Shaping a nanobody against the flagellar chaperone FliS

The target is the flagellar secretion chaperone FliS from Eubacteriales: MALKNPYAKYANERVTTASPAELTLMLYEGAIKFCNIAKLDIEKGELGDAMGNVQKARKIIVELQSTLDFQYPVAKDFDIIYNYIFQLMVTANREHTVEAVDAILVELRELRDAWKQVMKAAKNPT

The starting binder is a nanobody of 119 residues: QVQLVESGGGLVQPGGSLRLSCAASGSISGASKRGWYRQAPGEQRESVASMLFDSVPKYADSVKGRFTISRDNAKNTVALQMNSLKPEDTAVYYCHAKRYGSDYALDYWGQGTQVTVSS

Co-folded model of the target and the binder:
Amino acid sequence: MALKNPYAKYANERVTTASPAELTLMLYEGAIKFCNIAKLDIEKGELGDAMGNVQKARKIIVELQSTLDFQYPVAKDFDIIYNYIFQLMVTANREHTVEAVDAILVELRELRDAWKQVMKAAKNPT
Amino acid sequence: QVQLVESGGGLVQPGGSLRLSCAASGSISGASKRGWYRQAPGEQRESVASMLFDSVPKYADSVKGRFTISRDNAKNTVALQMNSLKPEDTAVYYCHAKRYGSDYALDYWGQGTQVTVSS
């Protein structure tokens, strides 16, 4: 079986506060939202606004990366993908194309979906 | 360079089972996504099951509860156990791998294996 989510030890704290896993999911959803807005900005020719929204998504990725716990081997794999996403965001701010932003969205949705599955498994461990 | 080879396809009656296997000829462990896609004639290729790293699998809604993806890192293989097969599952099934580096992602596809569910 693959390694568990690095935040699984906090799952029982849900009763009183949002768990770290729930906060991480909210961050992925926020990054996706900013990138979707950036696509609309590009389509309208509002490239300054598009760059600003990609930058907001990039700040979220930096935050997620800073929270990695390298005691877990899977953290190294996440670190690699976060670096790749960062490079896609640099490309999007250079090229100002919907295609470049879509490349970011592909990867963000992969991570968000994987995280949802990890959270679901942590609630129903069998 | 990575090569993916599928096996295990074939003809099966409705309600039957098949197990697909995919062997990789190069290193794709670590920062990788492994999965299965399928394509029926005249349709777009769709994701069936996937696994980012060694994480919890993700499934298409149409196959949840019937299909199980598993990964054997020692043999560098990924399998898809398909139970309770329906005629709607008839398609060419493709093994997929995506390998990540800090500034790239590379996609690899197998040749595909035919699965036919028919009386």

The site is mostly helical. On the target, hydrophobic Val74, Phe78, Ile80 and Ile81 lie near Asp77, Asn83 and Tyr84, while a second stretch carries acidic Glu107, Glu110 and Asp113, followed by Ala114, Gln117, Val118 and Ala121.

Every structure and binding effect here is inferred by computation, not observed in an experiment. Residues are numbered sequentially along each chain, with no antibody numbering scheme. Substitutions are always in the binder, and each mutant is compared with the working design, the best so far, which at first is the starting nanobody.

Problem: Binder Phe53, in CDR2, rests against target Asp77, Phe78 and Ile81. Would Phe53Trp be preferred over the working design?

Solution: No, the working design is predicted to bind far better. Trp53 keeps those contacts, hydrogen bonds to Asp77 and reaches target Leu111 and Ala114. But binder Ala31 loses target Ile80 and binder Val56 loses target Val118, suggesting that the larger ring displaces its neighbours.

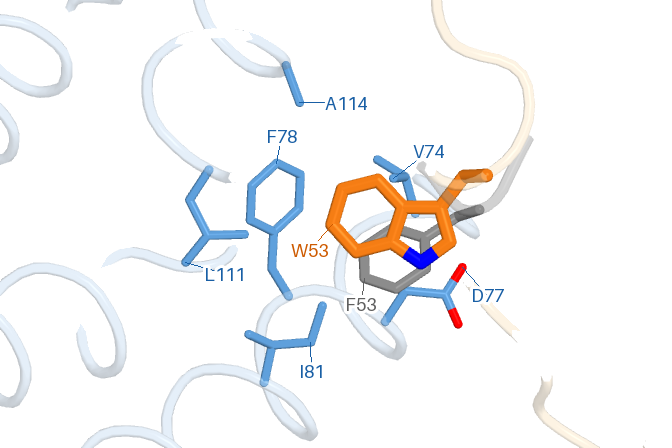
Phe53Trp near target Asp77, Phe78, Ile81 and Leu111, with the old side chain gray, the new one orange and target residues blue. The close-ups each come from a single predicted structure, whose polar contacts are dashed; the discussion ignores those that don't recur across predictions.

Problem: Binder Lys33 forms a salt bridge with target Glu110, and binder Tyr100 lies against target Ile81, Tyr84 and Glu107, hydrogen bonding to the last. Does Lys33Asn/Tyr100Phe compromise binding?

Solution: Yes, predicted binding is badly compromised. Asn33 hardly reaches Glu110, and Phe100 keeps the packing but has no hydroxyl to offer Glu107. Binder Lys58 picks up Glu110, apparently without making up for the lost polar contacts.

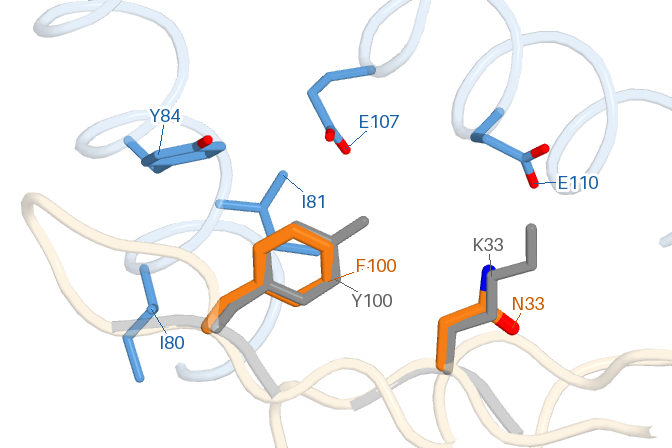
Lys33Asn/Tyr100Phe with target Ile81, Tyr84, Glu107 and Glu110.

Problem: In CDR3, binder Ser102 makes a backbone-to-backbone hydrogen bond with target Tyr84, which binder Tyr104 only grazes. Will Ser102Asp/Tyr104Gln engage the target more strongly?

Solution: No, less strongly, according to the model. Gln104 remains peripheral, while Asp102 loses the backbone bond and merely brushes the surface. That bond is the likelier cost, though the substitutions are not separated.

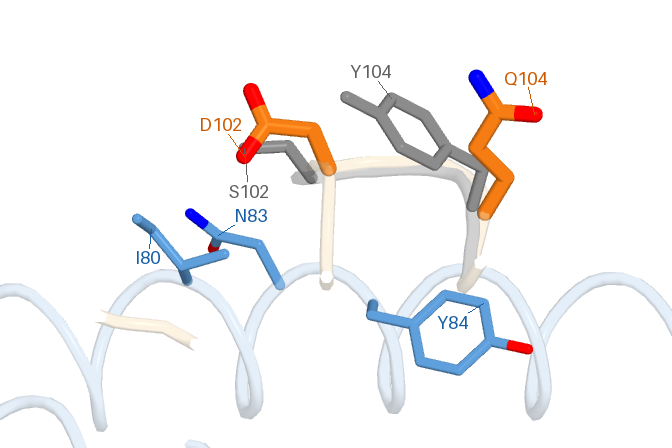
Ser102Asp/Tyr104Gln beside target Asn83 and Tyr84.

Problem: Binder Tyr100 hydrogen bonds to target Glu107, and binder Ser102 holds the backbone of target Tyr84. Does Tyr100Arg/Ser102Val gain or lose affinity?

Solution: It loses a great deal of predicted affinity. Arg100 forms salt bridges with target Glu107 and Glu110 and still packs on Ile81 and Tyr84. However, Val102 gives up the backbone bond, and binder Ala31 loses its own to target Asp77. Charge pairing seems unable to offset this.

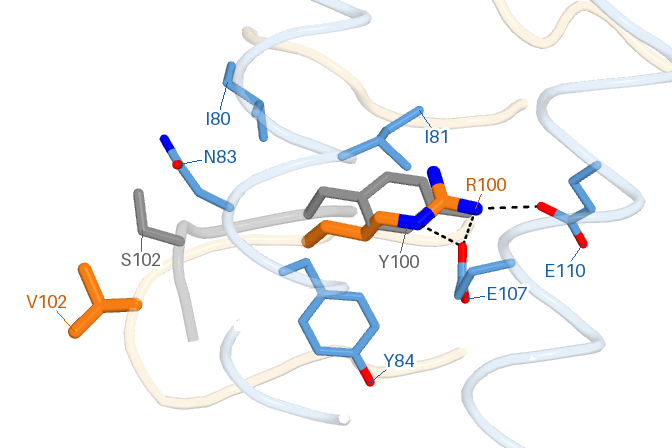
Tyr100Arg/Ser102Val with target Ile81, Tyr84, Glu107 and Glu110.

Problem: Binder Ala31, in CDR1, touches target Asp77 and Ile80 and bonds to Asp77 through its backbone, while binder Lys98 pairs with target Glu107. What does Ala31His/Lys98Met do to the interaction?

Solution: It loosens the modelled interaction greatly. His31 keeps both neighbours and adds target Lys76, although a different hydrogen bond to Asp77 replaces the backbone one. Uncharged Met98 finds no stable partner, so the missing salt bridge probably contributes.

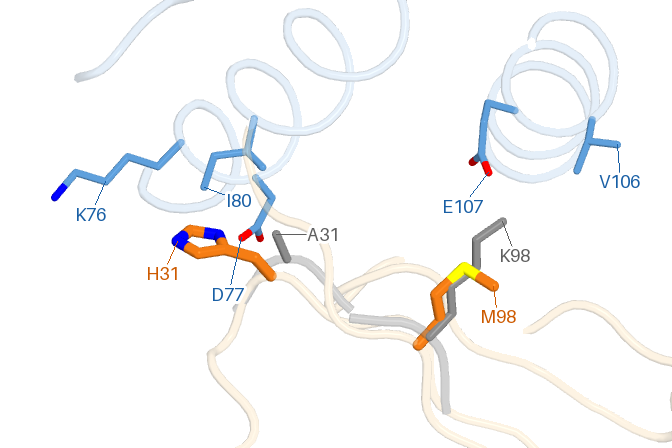
Ala31His/Lys98Met with target Lys76, Asp77, Ile80 and Glu107.

Problem: Binder Phe53 sits on target Asp77, Phe78 and Ile81, while binder Asp54 has no lasting contact. Is Phe53Trp/Asp54Lys harmful or helpful?

Solution: Very harmful, the prediction says. Lys54 finds no partner either. Trp53 spreads onto target Val74 and Leu111, but binder Ala31 loses its backbone bond to Asp77. As with tryptophan alone, extra bulk appears to disturb CDR1.

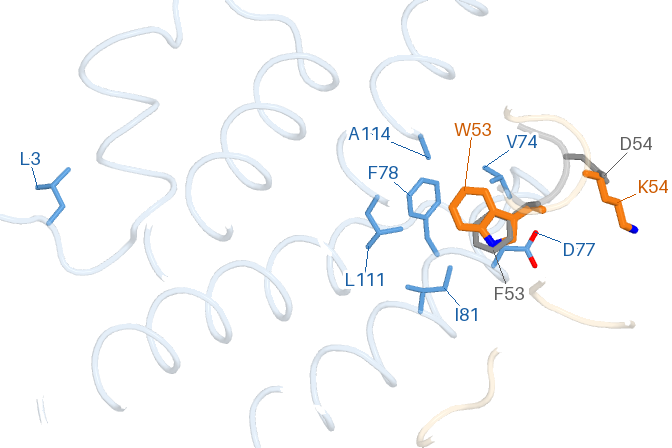
Phe53Trp/Asp54Lys with target Val74, Asp77, Phe78, Ile81 and Leu111.

Problem: Binder Gly101 skims target Ile80 and Tyr84, and binder Asp103 skims target Tyr84 and Gln87. Would Gly101Pro/Asp103Gly be preferred over the working design?

Solution: No, the working design is expected to bind much better. Pro101 loses touch with the target, and Gly103 stays marginal. Contacts shift elsewhere, with binder Ala31 losing its bond to target Asp77 and binder Leu52 trading target Ala114 for Ile81. Changing the loop's flexibility may reseat the whole nanobody.

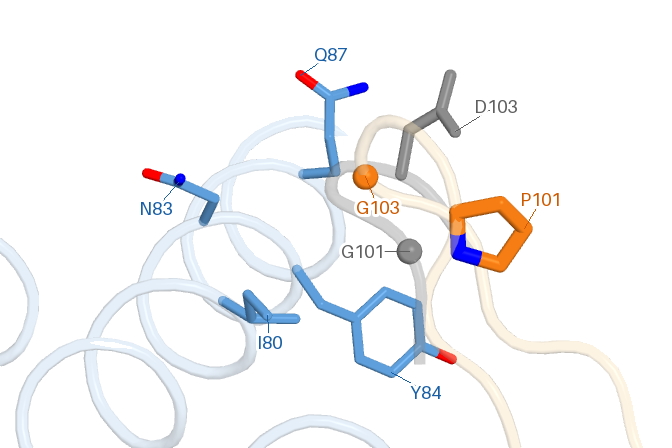
Gly101Pro/Asp103Gly near target Ile80, Tyr84 and Gln87.

Problem: Binder Leu52 leans on target Ala114. Does Leu52Val compromise binding?

Solution: Yes, computed binding suffers severely. Val52 has no consistent contact, and binder Lys58 stops packing against target Asp113. Valine is just one carbon smaller, but it seems too short to reach this helix.

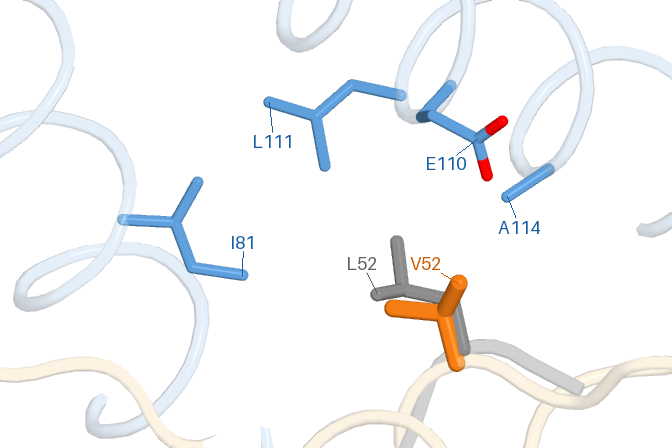
Leu52Val facing target Ile81, Leu111 and Ala114.

Problem: Binder Leu52 touches target Ala114, while binder Asp103 sits at the fringe by target Tyr84 and Gln87. Will Leu52Asp/Asp103Gln engage the target more strongly?

Solution: No, it is predicted to engage far less strongly. The model cannot place this mutant with confidence, so there are no contacts to interpret. A carboxylate would plausibly be unwelcome on a hydrophobic patch close to target Glu110.

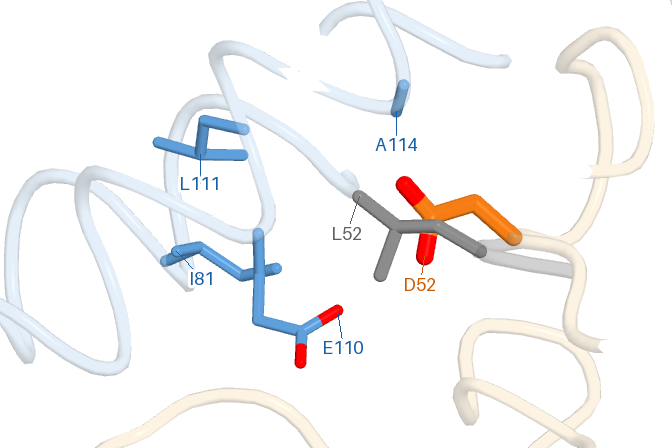
Leu52Asp, with the mutant laid onto the working design's pose, near target Ile81, Glu110, Leu111 and Ala114.

Problem: Binder Phe53 covers target Asp77, Phe78 and Ile81. Does Phe53His gain or lose affinity?

Solution: It loses predicted affinity. His53 retains these neighbours and adds target Val74, so the contacts alone do not explain the drop. Burying a polar ring against mostly greasy side chains may be the cost.

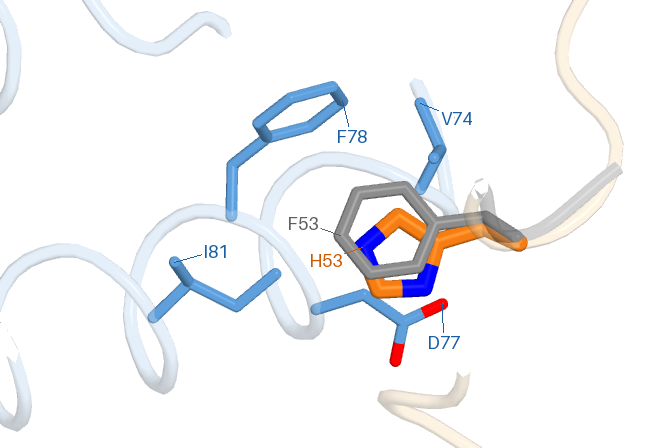
Phe53His among target Val74, Asp77, Phe78 and Ile81.

Problem: Binder Ala31 touches target Asp77 and Ile80, with a backbone bond to Asp77, and binder Tyr100 hydrogen bonds to target Glu107. What does Ala31Ser/Tyr100Phe do to the interaction?

Solution: It loosens it sharply in the model. Ser31 hydrogen bonds to Asp77 but loses alanine's packing and backbone bond. Phe100 stays on target Ile81 and Tyr84 and lets go of Glu107. Either change could be responsible.

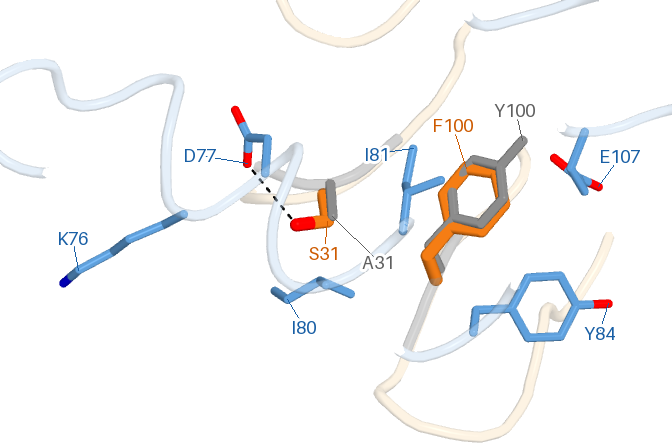
Ala31Ser/Tyr100Phe with target Asp77, Ile80, Tyr84 and Glu107.

Problem: Binder Ser102 bonds to the backbone of target Tyr84, a residue that binder Tyr104 scarcely meets. Is Ser102Ile/Tyr104Arg harmful or helpful?

Solution: Very harmful, by the computed result. Arg104 gains nothing, Ile102 loses the backbone bond, and the packing of binder Val56 and Lys58 weakens. Like valine, isoleucine branches near the backbone, which may hinder the loop shape that this bond needs.

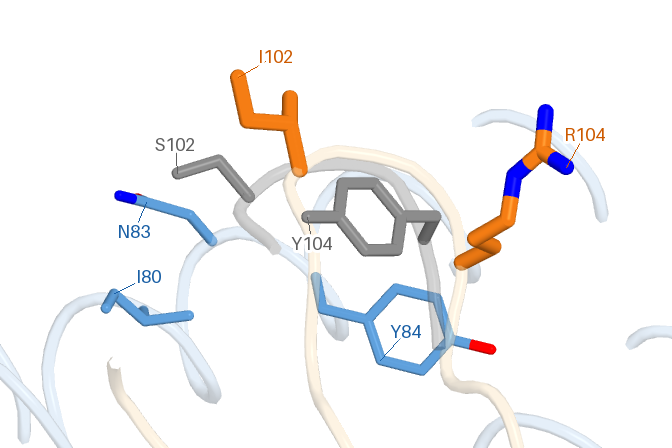
Ser102Ile/Tyr104Arg beside target Ile80, Asn83 and Tyr84.

Problem: Binder Phe53 contacts target Asp77, Phe78 and Ile81, and binder Ala105 nestles against target Tyr84. Would Phe53Tyr/Ala105Leu be preferred over the working design?

Solution: No, the working design is predicted to bind far better. No reliable arrangement of the complex emerges. Both substitutions enlarge a side chain already touching the target, so crowding is a reasonable guess.

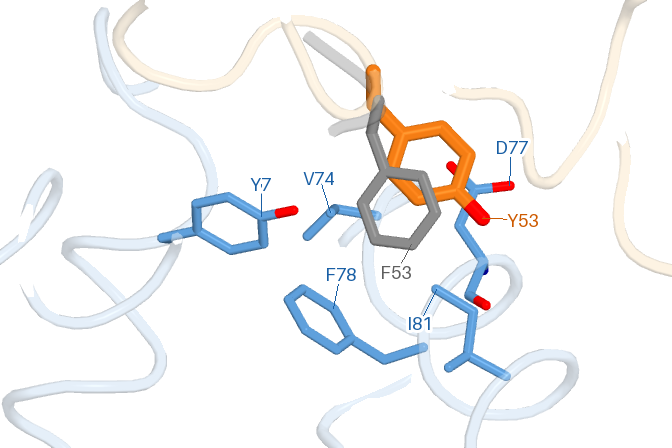
Phe53Tyr with target Val74, Asp77, Phe78 and Ile81.

Problem: Binder Tyr100 packs against target Ile81 and Tyr84 and bonds to Glu107, while binder Ser102 holds the Tyr84 backbone. Does Tyr100Trp/Ser102Asn compromise binding?

Solution: It doesn't; it strengthens predicted binding, and this mutant becomes the working design. Trp100 still covers Ile81 and Tyr84 and hydrogen bonds to Glu107, presumably through its ring NH. Asn102 preserves the backbone bond and adds packing and a hydrogen bond with target Asn83. Binder Lys98 also reaches target Glu110. The pair probably succeeds by adding contacts while keeping the existing bonds, though neither substitution can be credited alone.

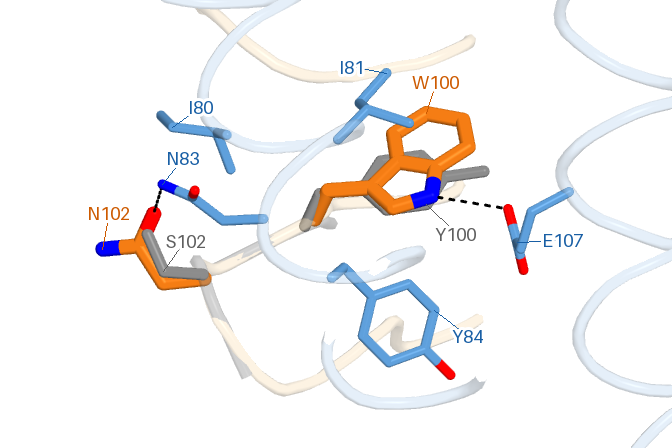
Tyr100Trp/Ser102Asn with target Ile81, Asn83, Tyr84 and Glu107.

Problem: Binder Gly30 lightly touches target Asp77, and binder Leu52 rests on target Ala114. Will Gly30Gln/Leu52Phe engage the target more strongly?

Solution: No, modelled engagement is weaker. Phe52 keeps Ala114 and extends to target Phe78 and Ile81, but Gln30 makes no stable contact, and binder Ala31 loses its hold on target Asp77 and Ile80. Either substitution might unseat CDR1, which seems to outweigh the new packing.

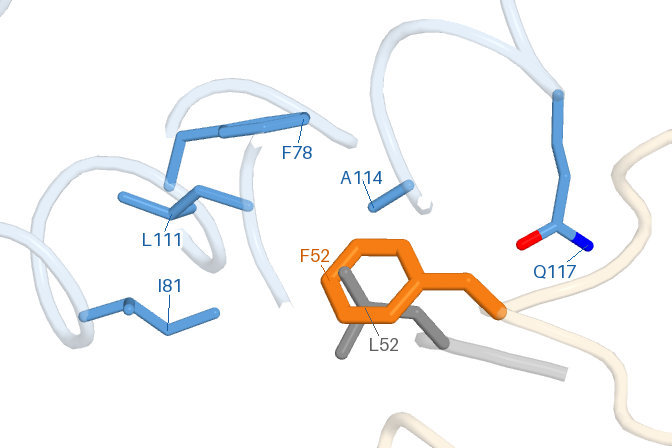
Leu52Phe with target Phe78, Ile81 and Ala114.

Problem: In the current working design, binder Phe53 touches target Val74, Asp77, Phe78 and Ile81. Does Phe53Leu gain or lose affinity?

Solution: It gains predicted affinity, and Leu53 joins Trp100 and Asn102 in the working design. Leucine touches the same residues, so the contacts do not reveal why. A compact, flexible, nonpolar side chain may fit more comfortably than a rigid ring.

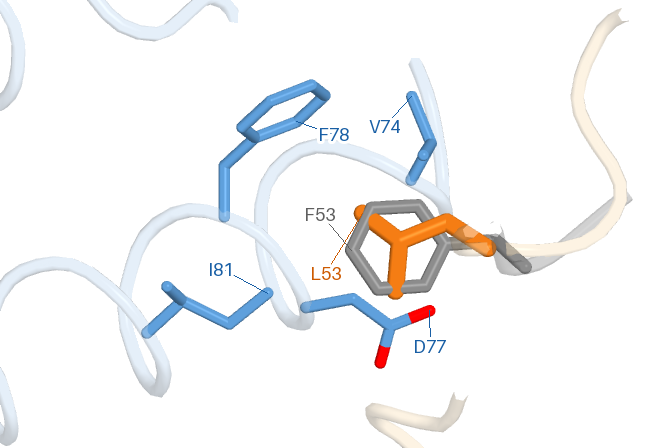
Phe53Leu among target Val74, Asp77, Phe78 and Ile81.

Problem: Binder Ala31 holds target Asp77 and Ile80, and binder Leu53 lies on target Val74, Asp77, Phe78 and Ile81. What does Ala31Ser/Leu53Tyr do to the interaction?

Solution: It is predicted to loosen it greatly. Ser31 again keeps only a hydrogen bond to Asp77. Tyr53 loses Phe78 and Ile81, and binder Val56 leaves target Val118. Both substitutions add a hydroxyl and shed hydrophobic packing, which probably explains the decline.

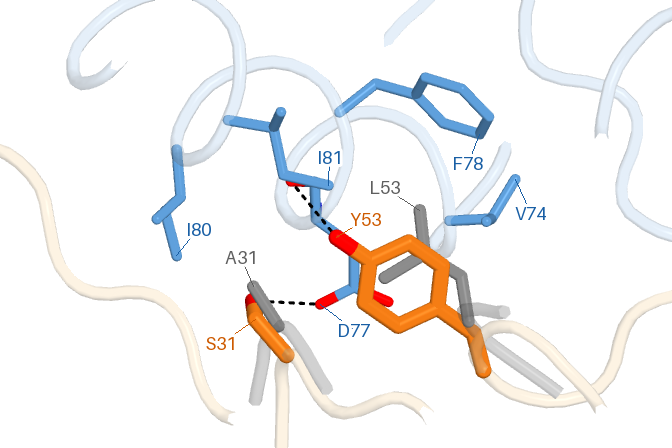
Ala31Ser/Leu53Tyr with target Asp77, Phe78, Ile80 and Ile81.

The best design overall carries Phe53Leu/Tyr100Trp/Ser102Asn. It is predicted to bind better than the starting nanobody, with a confidently modelled interface.

Its sequence is: QVQLVESGGGLVQPGGSLRLSCAASGSISGASKRGWYRQAPGEQRESVASMLLDSVPKYADSVKGRFTISRDNAKNTVALQMNSLKPEDTAVYYCHAKRWGNDYALDYWGQGTQVTVSS

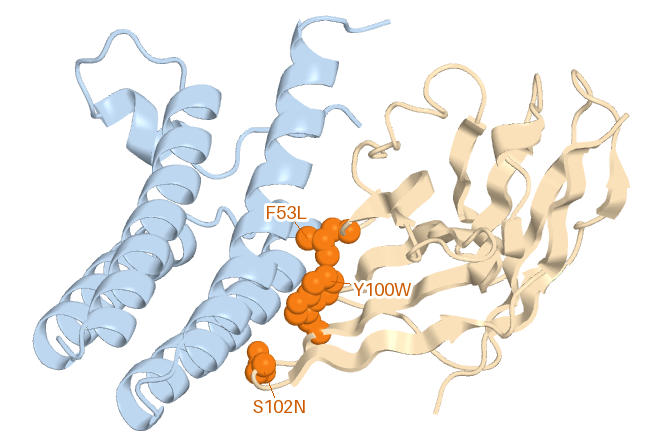
The final complex, with the target pale blue, the binder pale orange and side chains that differ from the start as orange spheres.

The predictions favor moderately sized hydrophobic side chains in the binder's CDR2: Leu53 against target Val74, Phe78 and Ile81, Leu52 reaching target Ala114, and Val56 on target Gln117, Val118 and Ala121. In CDR1, they favor small Ala31, packed on target Ile80 with its backbone bonded to Asp77.

In CDR3, the favored arrangement has an aromatic hydrogen bond donor, Trp100, spanning target Ile81, Tyr84 and Glu107. Neutral, polar Asn102 bonds to target Asn83 and the Tyr84 backbone, with small Ala105 alongside. Binder Lys33, Lys58 and Lys98 meet target Glu110, Asp113 and Glu107, respectively. Binder Lys64 lies near target Lys120, a possible repulsion that remains untested.

The predictions argue against bulky or polar rings at binder position 53 and shorter side chains at 52. Mutants that remove an interface lysine, put proline at 101 or lose the backbone bond at 31 or 102 also fare poorly, although each carries more than one substitution. On this target, new contacts appear to help when the existing anchors stay in place.